Interviewer: What chemical problem does this site pose for a binder?

Designer: The target is the YiiD C-terminal domain-containing protein from Neisseria sp. The site combines a helical face, where nonpolar side chains lie among glutamates, with strands bearing lysine and arginine. An 80-residue minibinder has to cover the greasy part while accommodating both kinds of charge. All structures and outcomes here come from computation, and none from measurement.

Interviewer: The target sequence is MTPQELQHFLHTHIPATAALQLEVTACNGGSVGMNMPHAPNRNHKNTVFGGSISLAATTCGWAAAHLLCPEAQGNIVIQESRFRYLQPALNGLQLTAETPSEEETAAFRTMLAETGKGKISLKVNVFSDGLPVAVMQGRYVALAAKD

The starting binder is QSILSKLIKFFRVVRKAIKAYREGKPFSEEDMEELRKRVKELKEEGLSVNELIDLVDFFDDDLTSQDLLAVYRKMKKAAQ

Co-folded model of the target and the binder:
């Protein structure tokens, strides 16, 4: 799947991502990179709105979980997220979902196959102008398609 | 014996299983027998292995996917 294909998928199925102008810049083996522009996401103080940061980071982690477990067919929800906002972002964002180990990915997929629920924690790092502005730890649940 | 008492004993032996897994140590035969007993008595209360792993995950939110799989495999073996 190319970054453009993943971006189109996200914008089509999660219209809020289009409203924030969220862009997919990389999707390579479960590693996901994204950009988000400042202008549609600015707050009163002309920094990036914290709600937009959390939506972008949540989506980045979701996209990573989707790429790691295609057999879930997008039946993935966030169960819990923990955000740490480090400093204001004055320009657009660059987000990266860290690739988990092969062992953690295999356990995620095996639990889905064996129990109907796979769970994985993913970390998203958020930068603006090369500076860290936030970090998110998200716990995602994949559910088996029907029964 | 109450279902709460059974759950407390179950969680205690599950924590031992998680610890053994994280430390790369074998899960002792005594602890495996305890796990069999606790899984069996909770199954008699109507709880499936899948429901038991969901309870483990619900009450211990520091578990990785690998932790959950390791415990699940032991619980499946215990339920045989």
């Amino acid at each position: 799947m190319t970054p453009q294909e993943l971006q189109h998928f996200l914008h089509t199925h999660i219209p809020a991502t289009a409203a924030l102008q969220l862009e997919v810049t990389a999707c390579n083996g479960g590693s996901v990179g994204m950009n988000m522009p400042h202008a549609p996401n600015r707050n009163h103080k002309n920094t990036v709105f914290g709600g937009s940061i959390s939506l972008a980071a949540t989506t980045c982690g979701w996209a990573a979980a989707h790429l790691l477990c295609p057999e879930a067919q997008g039946n993935i929800v966030i169960q819990e997220s923990r955000f740490r906002y480090l400093q204001p972002a004055l320009n657009g964002l660059q987000l990266t979902a860290e690739t988990p180990s092969e062992e953690e990915t295999a356990a995620f997929r095996t639990m889905l196959a064996e129990t109907g629920k796979g769970k994985i924690s993913l970390k998203v790092n958020v930068f603006s102008d090369g500076l860290p502005v936030a970090v998110m730890q998200g716990r995602y649940v994949a559910l088996a398609a029907k029964d | 014996q109450s279902i709460l008492s059974k759950l407390i004993k179950f969680f205690r032996v599950v924590r031992k299983a998680i610890k053994a897994y994280r430390e790369g140590k074998p899960f002792s035969e005594e602890d495996m027998e305890e796990l069999r007993k606790r899984v069996k008595e909770l199954k008699e209360e109507g709880l499936s292995v899948n429901e038991l792993i969901d309870l483990v995950d619900f009450f211990d939110d520091d578990l990785t996917s690998q932790d959950l799989l390791a415990v699940y495999r032991k619980m499946k073996k215990a339920a045989q």

How do they meet?

Designer: In the model, the binder's fourth helix lies along the target's helical face, from Glu103 to Thr115. Its third helix and the following loop face the target's Lys117, Lys119 and Arg139. Each variant is compared with the parent sequence, meaning the best design so far.

Interviewer: What happens with Asp54Pro, in the binder's third helix?

Designer: It is predicted to bind far more weakly. Asp54 forms a salt bridge with the target's Lys117, and the variant has no reliable docked arrangement. Proline lacks the amide hydrogen that a helix uses for hydrogen bonding, so backbone distortion is a plausible cause.

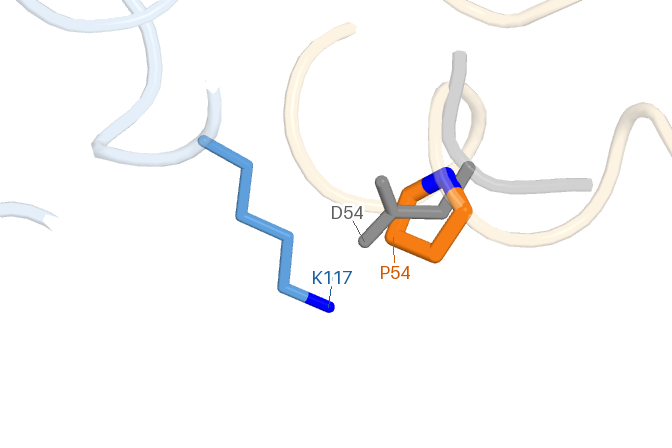
Asp54Pro is overlaid on the parent's pose near the target's Lys117, with the old side chain gray, the new one orange and target residues blue. Each close-up shows one of several predicted models, with close polar atoms joined by dashes; the text goes by what most predictions agree on, which may be fewer bonds.

Interviewer: And Leu69Phe, in the fourth helix?

Designer: That scores below the parent. Leu69 rests against the target's Ala107, Thr110 and Met111, whereas the phenylalanine version cannot be placed with confidence. Both side chains are hydrophobic, which suggests a problem of shape: a broad, rigid ring may not fit where a branched chain does.

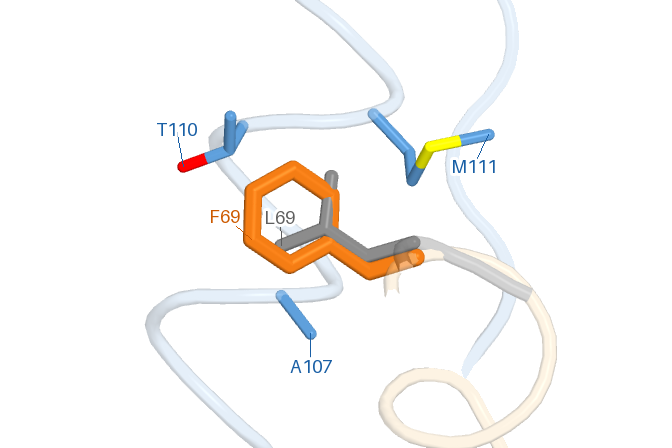
Leu69Phe is shown with the target's Ala107, Thr110 and Met111.

Interviewer: What about its neighbor, with Leu68Gly?

Designer: The replacement is predicted to be deleterious. Leu68 only grazes the target's Met111, Lys119 and Arg139, yet the binding geometry becomes uncertain without it. Glycine favors flexibility and leaves a gap, so it may weaken the helix that presents the neighboring residues.

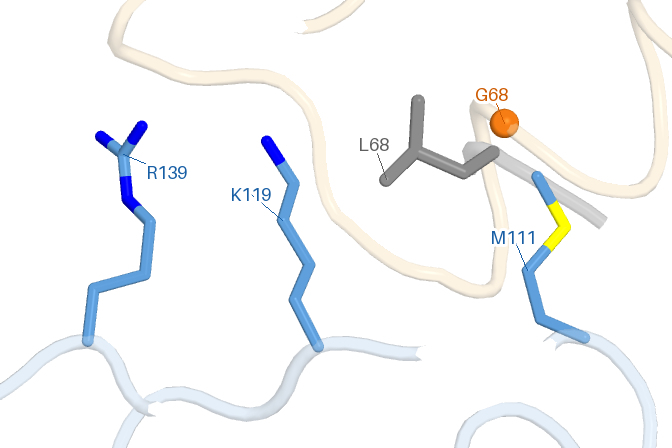
Leu68Gly appears beside the target's Met111, Lys119 and Arg139.

Interviewer: How does Leu63Arg + Tyr72Phe fare?

Designer: The pair is predicted to bind much worse, with no dependable pose. In the parent, the backbone of loop residue Leu63 hydrogen-bonds to the target's Arg139, and Tyr72 in the fourth helix covers the target's Met111, Glu114 and Thr115. The variant adds a positive charge near a basic region and removes a hydroxyl, and this comparison cannot separate those effects.

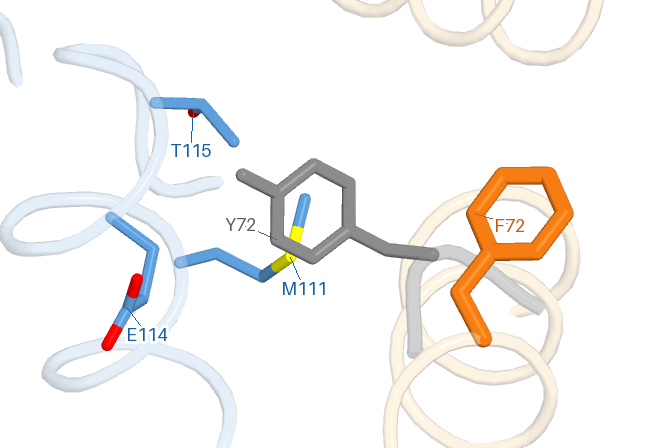
Tyr72Phe is laid onto the parent's pose with the target's Met111, Glu114 and Thr115.

Interviewer: What comes of Ser65Met + Gln66Asn, at the start of the fourth helix?

Designer: It scores far below the parent. Ser65 nestles against the target's Glu104, Ala107 and Phe108, hydrogen-bonding to Glu104 and to the backbone of Lys119. Gln66 touches the target's Glu103 and Glu104, and its backbone bonds to the latter. No convincing complex emerges for the variant. Methionine may crowd the serine's niche, while asparagine shortens its neighbor's reach, and either could contribute.

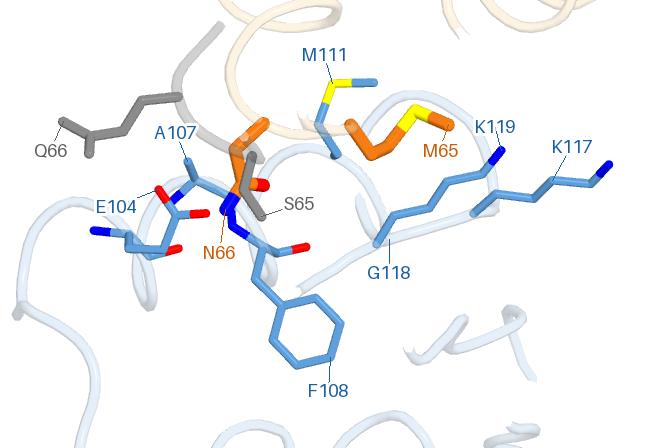
Ser65Met + Gln66Asn is superimposed on the parent's pose near the target's Glu104, Ala107, Phe108 and Lys119.

Interviewer: And Leu63Gln in the loop?

Designer: Predicted binding is far weaker, and the placement is unreliable. Leu63 bonds to the target's Arg139 through its backbone, which glutamine could also do, so the contacts do not explain this. Perhaps the nonpolar side chain holds the loop in shape, which would also fit the arginine result.

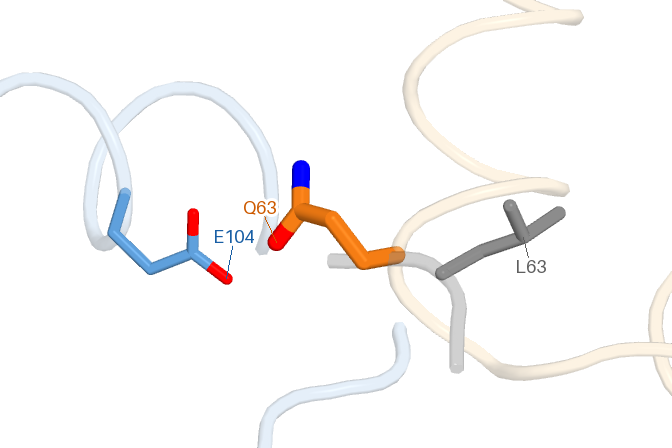
Leu63Gln is overlaid on the parent's pose beside the target's Glu104.

Interviewer: What does Ser65Glu do?

Designer: It is predicted to bind worse. Serine's close hydrogen bonding to the target's Glu104 and Lys119 backbone gives way to an uncertain pose. Glutamate is longer, cannot donate a side-chain hydrogen bond when ionized, and brings negative charge toward Glu104. Any of these could be costly.

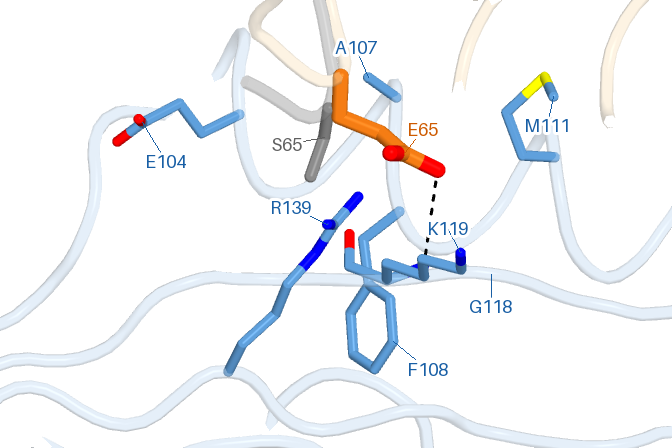
Ser65Glu is drawn with target residues including Glu104, Ala107, Phe108 and Lys119.

Interviewer: What about Tyr72Phe alone?

Designer: This is predicted to be strongly deleterious, so it can do harm without Leu63Arg. The ring that meets the target's Met111, Glu114 and Thr115 remains, but the model no longer docks the binder confidently. The hydroxyl may suit this partly polar surface, although the parent shows no specific hydrogen bond to account for so large an effect.

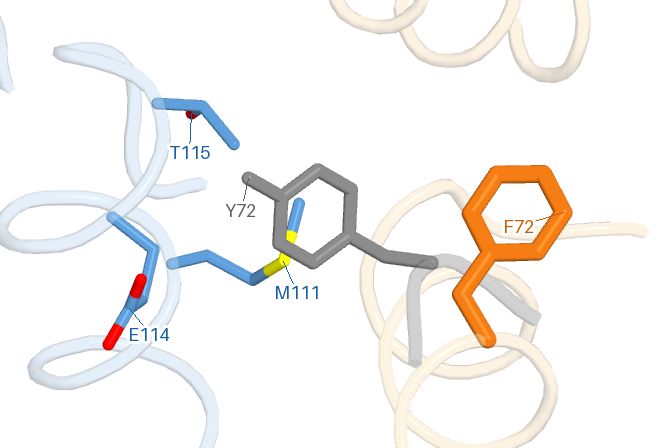
Tyr72Phe is superimposed on the parent's pose against the target's Met111, Glu114 and Thr115.

Interviewer: Back in the third helix, how does Asp57Asn compare?

Designer: It scores below the parent. Asp57 lies against the target's Lys119 and forms salt bridges with both Lys119 and Arg139. Asparagine has nearly the same shape but no charge, and it yields no trustworthy pose. In these surroundings, the attraction to the basic strands probably helps to position the binder.

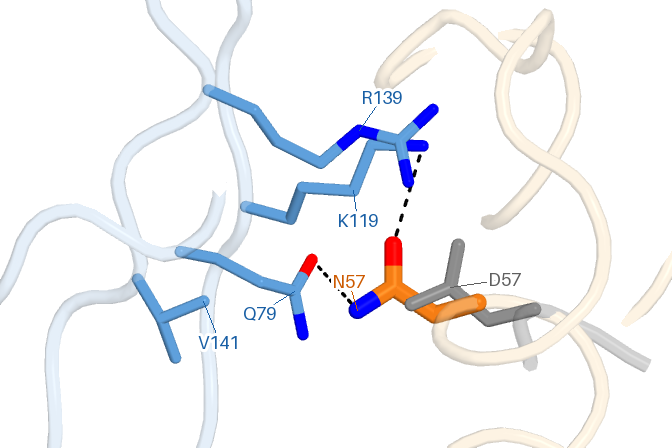
Asp57Asn is shown near the target's Gln79, Lys119, Arg139 and Val141.

Interviewer: What happens with Asn50Lys + Asp61Pro?

Designer: This variant is predicted to bind more tightly and becomes the parent sequence. Position 50, in the third helix, touches the target's Thr115 before and after. In the loop, Asp61 sits close to the like charge of the target's Glu80, whereas Pro61 is neutral and makes a backbone hydrogen bond to the target's Arg139. The binder's Gln66 also gains a hydrogen bond to the target's Glu104. Relieving repulsion and stiffening the loop could both help, but neither replacement can be credited alone.

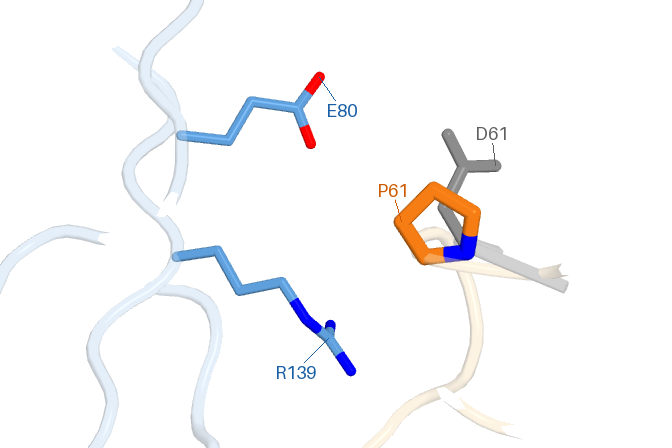
Asp61Pro appears with the target's Glu80 and Arg139.

Interviewer: How does Ser65Glu behave in this new parent?

Designer: It is predicted to bind far more weakly. Ser65 still sits against the target's Glu104, Ala107 and Phe108 and bonds to the Lys119 backbone, while glutamate again leaves the docking unresolved. Seeing this in both backgrounds supports the inference that the niche suits a small hydrogen-bond donor.

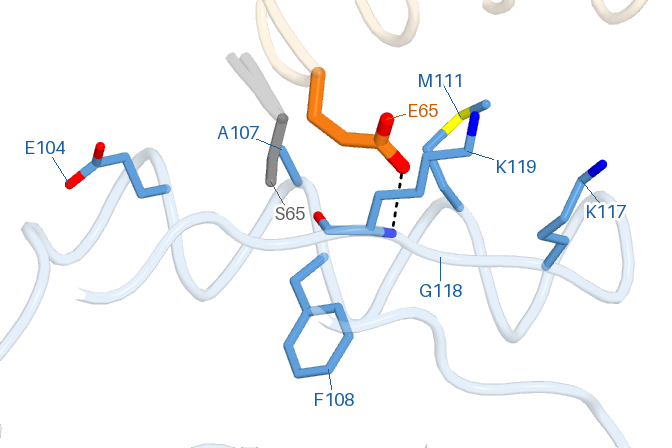
Ser65Glu is shown among target residues including Glu104, Phe108, Met111 and Lys119.

Interviewer: And Lys50Phe?

Designer: That scores below the parent. Phenylalanine touches the target's Thr115 just as lysine does, so the contacts offer no clear explanation. A ring may gain little burial here, while giving up a charge that could complement the target's acidic helix.

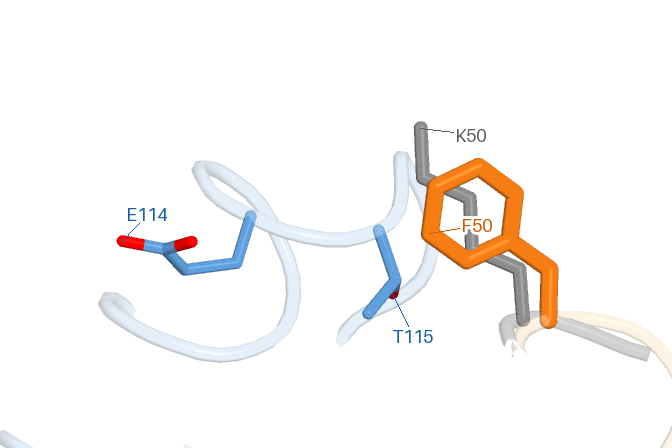
Lys50Phe is drawn beside the target's Glu114 and Thr115.

Interviewer: What is the result for Lys6Ser + Asp57Glu?

Designer: Together they are predicted to be deleterious. Position 6, in the first helix, has no persistent contact with the target in either form. Glu57 keeps the packing and salt bridge with the target's Lys119 but loses the bridge to Arg139, and the binder's Gln66 loses a hydrogen bond to the target's Glu104. The longer acid may put its charge in a less useful place, though an indirect effect of Ser6 remains possible.

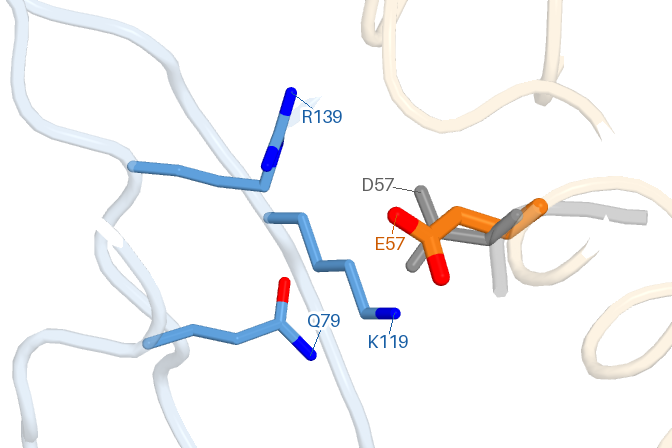
Asp57Glu appears with the target's Gln79, Lys119 and Arg139.

Interviewer: Farther along the fourth helix, what about Lys76Phe?

Designer: It is predicted to bind worse. Lys76 forms a salt bridge with the target's Glu114, while phenylalanine finds no lasting partner. The binder's Arg73 takes up a bridge to Glu114, but apparently that does not make up for trading lysine for an unengaged ring.

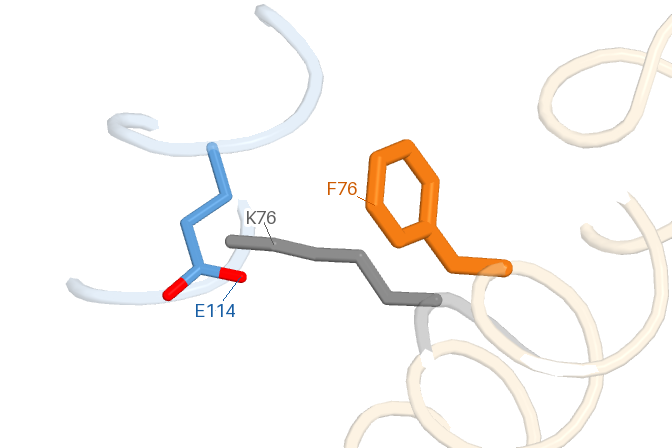
Lys76Phe is shown next to the target's Glu114.

Interviewer: How does Asp57Ser + Leu68Tyr turn out?

Designer: It is predicted to be roughly neutral, and the parent stays. Ser57 gives up the salt bridges, but it still touches the target's Lys119, hydrogen-bonds to it, and reaches the target's Arg139 through its backbone. Tyr68 packs against the target's Met111 and Lys119, which leucine only brushes, and the binder's Asp60 adds a backbone bond to Arg139. These gains may offset the lost charge. An acid at 57 is therefore not indispensable in the model, though serine alone might behave differently.

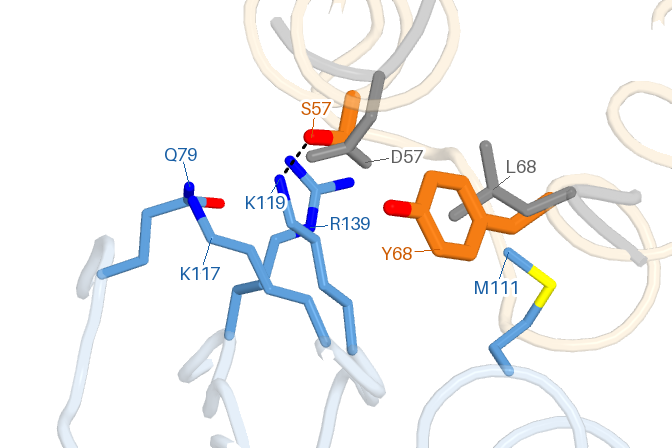
Asp57Ser + Leu68Tyr is drawn with the target's Gln79, Met111, Lys117, Lys119 and Arg139.

Interviewer: What about Gln66Phe + Tyr72Gln?

Designer: The combination scores far below the parent and has no credible pose. Gln66 lies against the target's Glu103 and Glu104 and hydrogen-bonds to Glu104, which a phenyl ring cannot do. Gln72 is polar but lacks the ring that covers the target's Met111, Glu114 and Thr115. Both changes look unfavorable, but their shares are unknown.

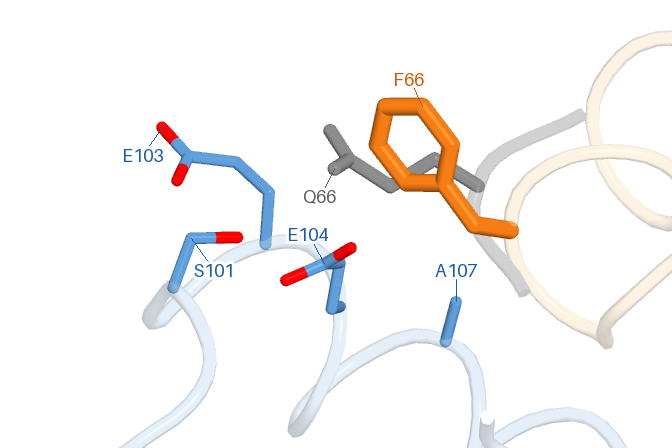
Gln66Phe appears near the target's Ser101, Glu103, Glu104 and Ala107.

Interviewer: And Ser65Asn + Gln66Trp?

Designer: Binding is predicted to be much weaker. The parent's hydrogen bonds from these positions to the target's Glu104 and Lys119 backbone give way to an ill-defined complex. Asparagine can donate hydrogen bonds but needs more room than serine, and tryptophan adds considerable bulk beside the target's glutamates. Crowding is plausible from either side chain.

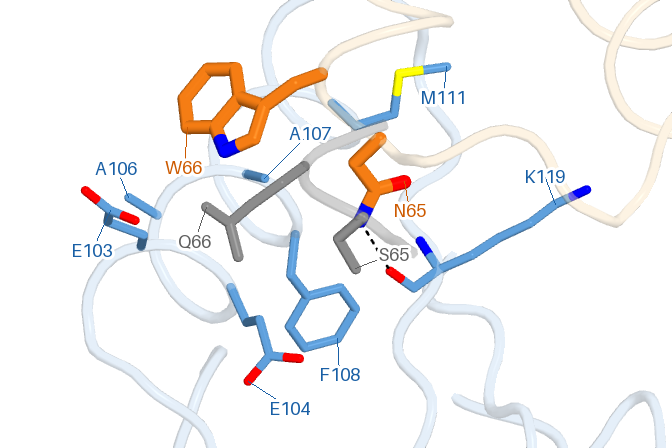
Ser65Asn + Gln66Trp is shown with target residues including Glu103, Glu104, Phe108 and Lys119.

Interviewer: What does Asp54Leu do?

Designer: It is predicted to bind far more tightly and becomes the parent sequence. Leu54 replaces the salt bridge to the target's Lys117 with packing against that residue, and the pose shifts. The binder's Asp57 now touches Lys117 and forms a salt bridge with it, while the Pro61 backbone bonds to the target's Lys119. In exchange, the binder's Asp57 and Leu63 lose their links to the target's Arg139, and its Asp62 loses a bridge to the target's Arg82.

Lysine has a long hydrocarbon stem, so leucine can plausibly cover that while Asp57 meets the charged tip. Leucine also favors helices. This suggests that the trouble with proline here lies in the backbone, since both replacements remove the acid.

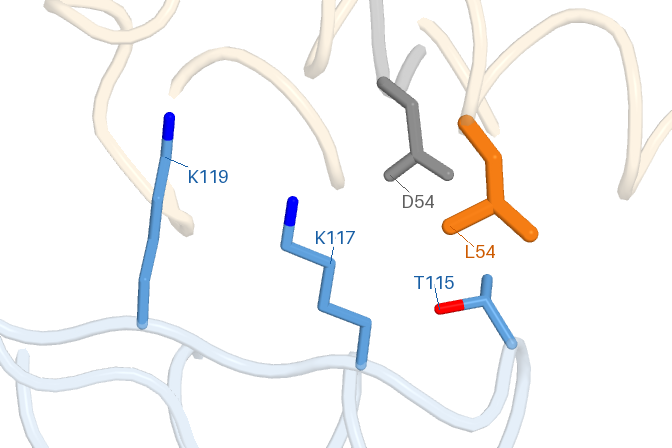
Asp54Leu is drawn with the target's Thr115, Lys117 and Lys119.

Interviewer: Which design comes out best overall?

Designer: The one carrying Asn50Lys + Asp54Leu + Asp61Pro. It is predicted to bind far better than the starting design, with a confidently modelled interface. Its sequence is QSILSKLIKFFRVVRKAIKAYREGKPFSEEDMEELRKRVKELKEEGLSVKELILLVDFFDPDLTSQDLLAVYRKMKKAAQ

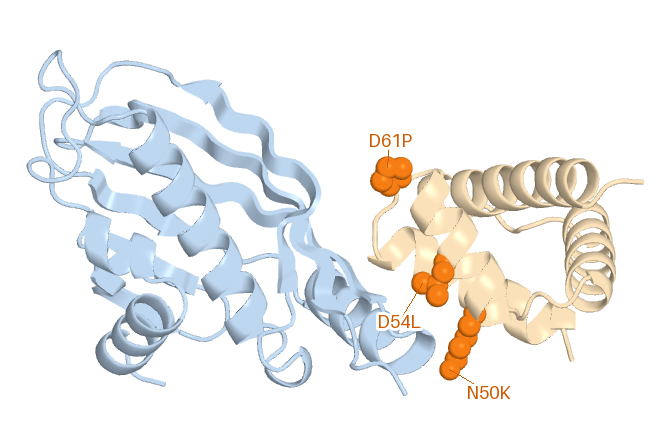
The whole final complex shows the target in pale blue and the binder in pale orange, with side chains that differ from the start as orange spheres.

Interviewer: So what does this target want from a binder?

Designer: Along the target's helix, the predictions favor small, polar Ser65 bonding to the target's Lys119 backbone, and Leu69 fitting against its Ala107, Thr110 and Met111. They favor Tyr72, hydroxyl included, over the target's Glu114 and Thr115, and positive Lys76 paired with Glu114. Gln66 stays beside the target's Glu103 and Glu104, though its replacements all come in pairs.

At the strands, they favor nonpolar Leu54 against the target's Lys117, with Asp57 bridging Lys117 and Lys119. The binder's loop, keeping Leu63 and carrying Pro61 in combination with Lys50, offers backbone hydrogen bonds to the target's Lys119 and Arg139. Its Asp62 also pairs with Arg139, although it sits near the like charge of the target's Glu80.

The predictions argue against proline at binder position 54, glycine at 68, polar replacements at 63, larger side chains at 65, and phenylalanine at 50, 69, 72 or 76. They favor hydrophobic groups only where the shape fits, with charges placed to reach their partners.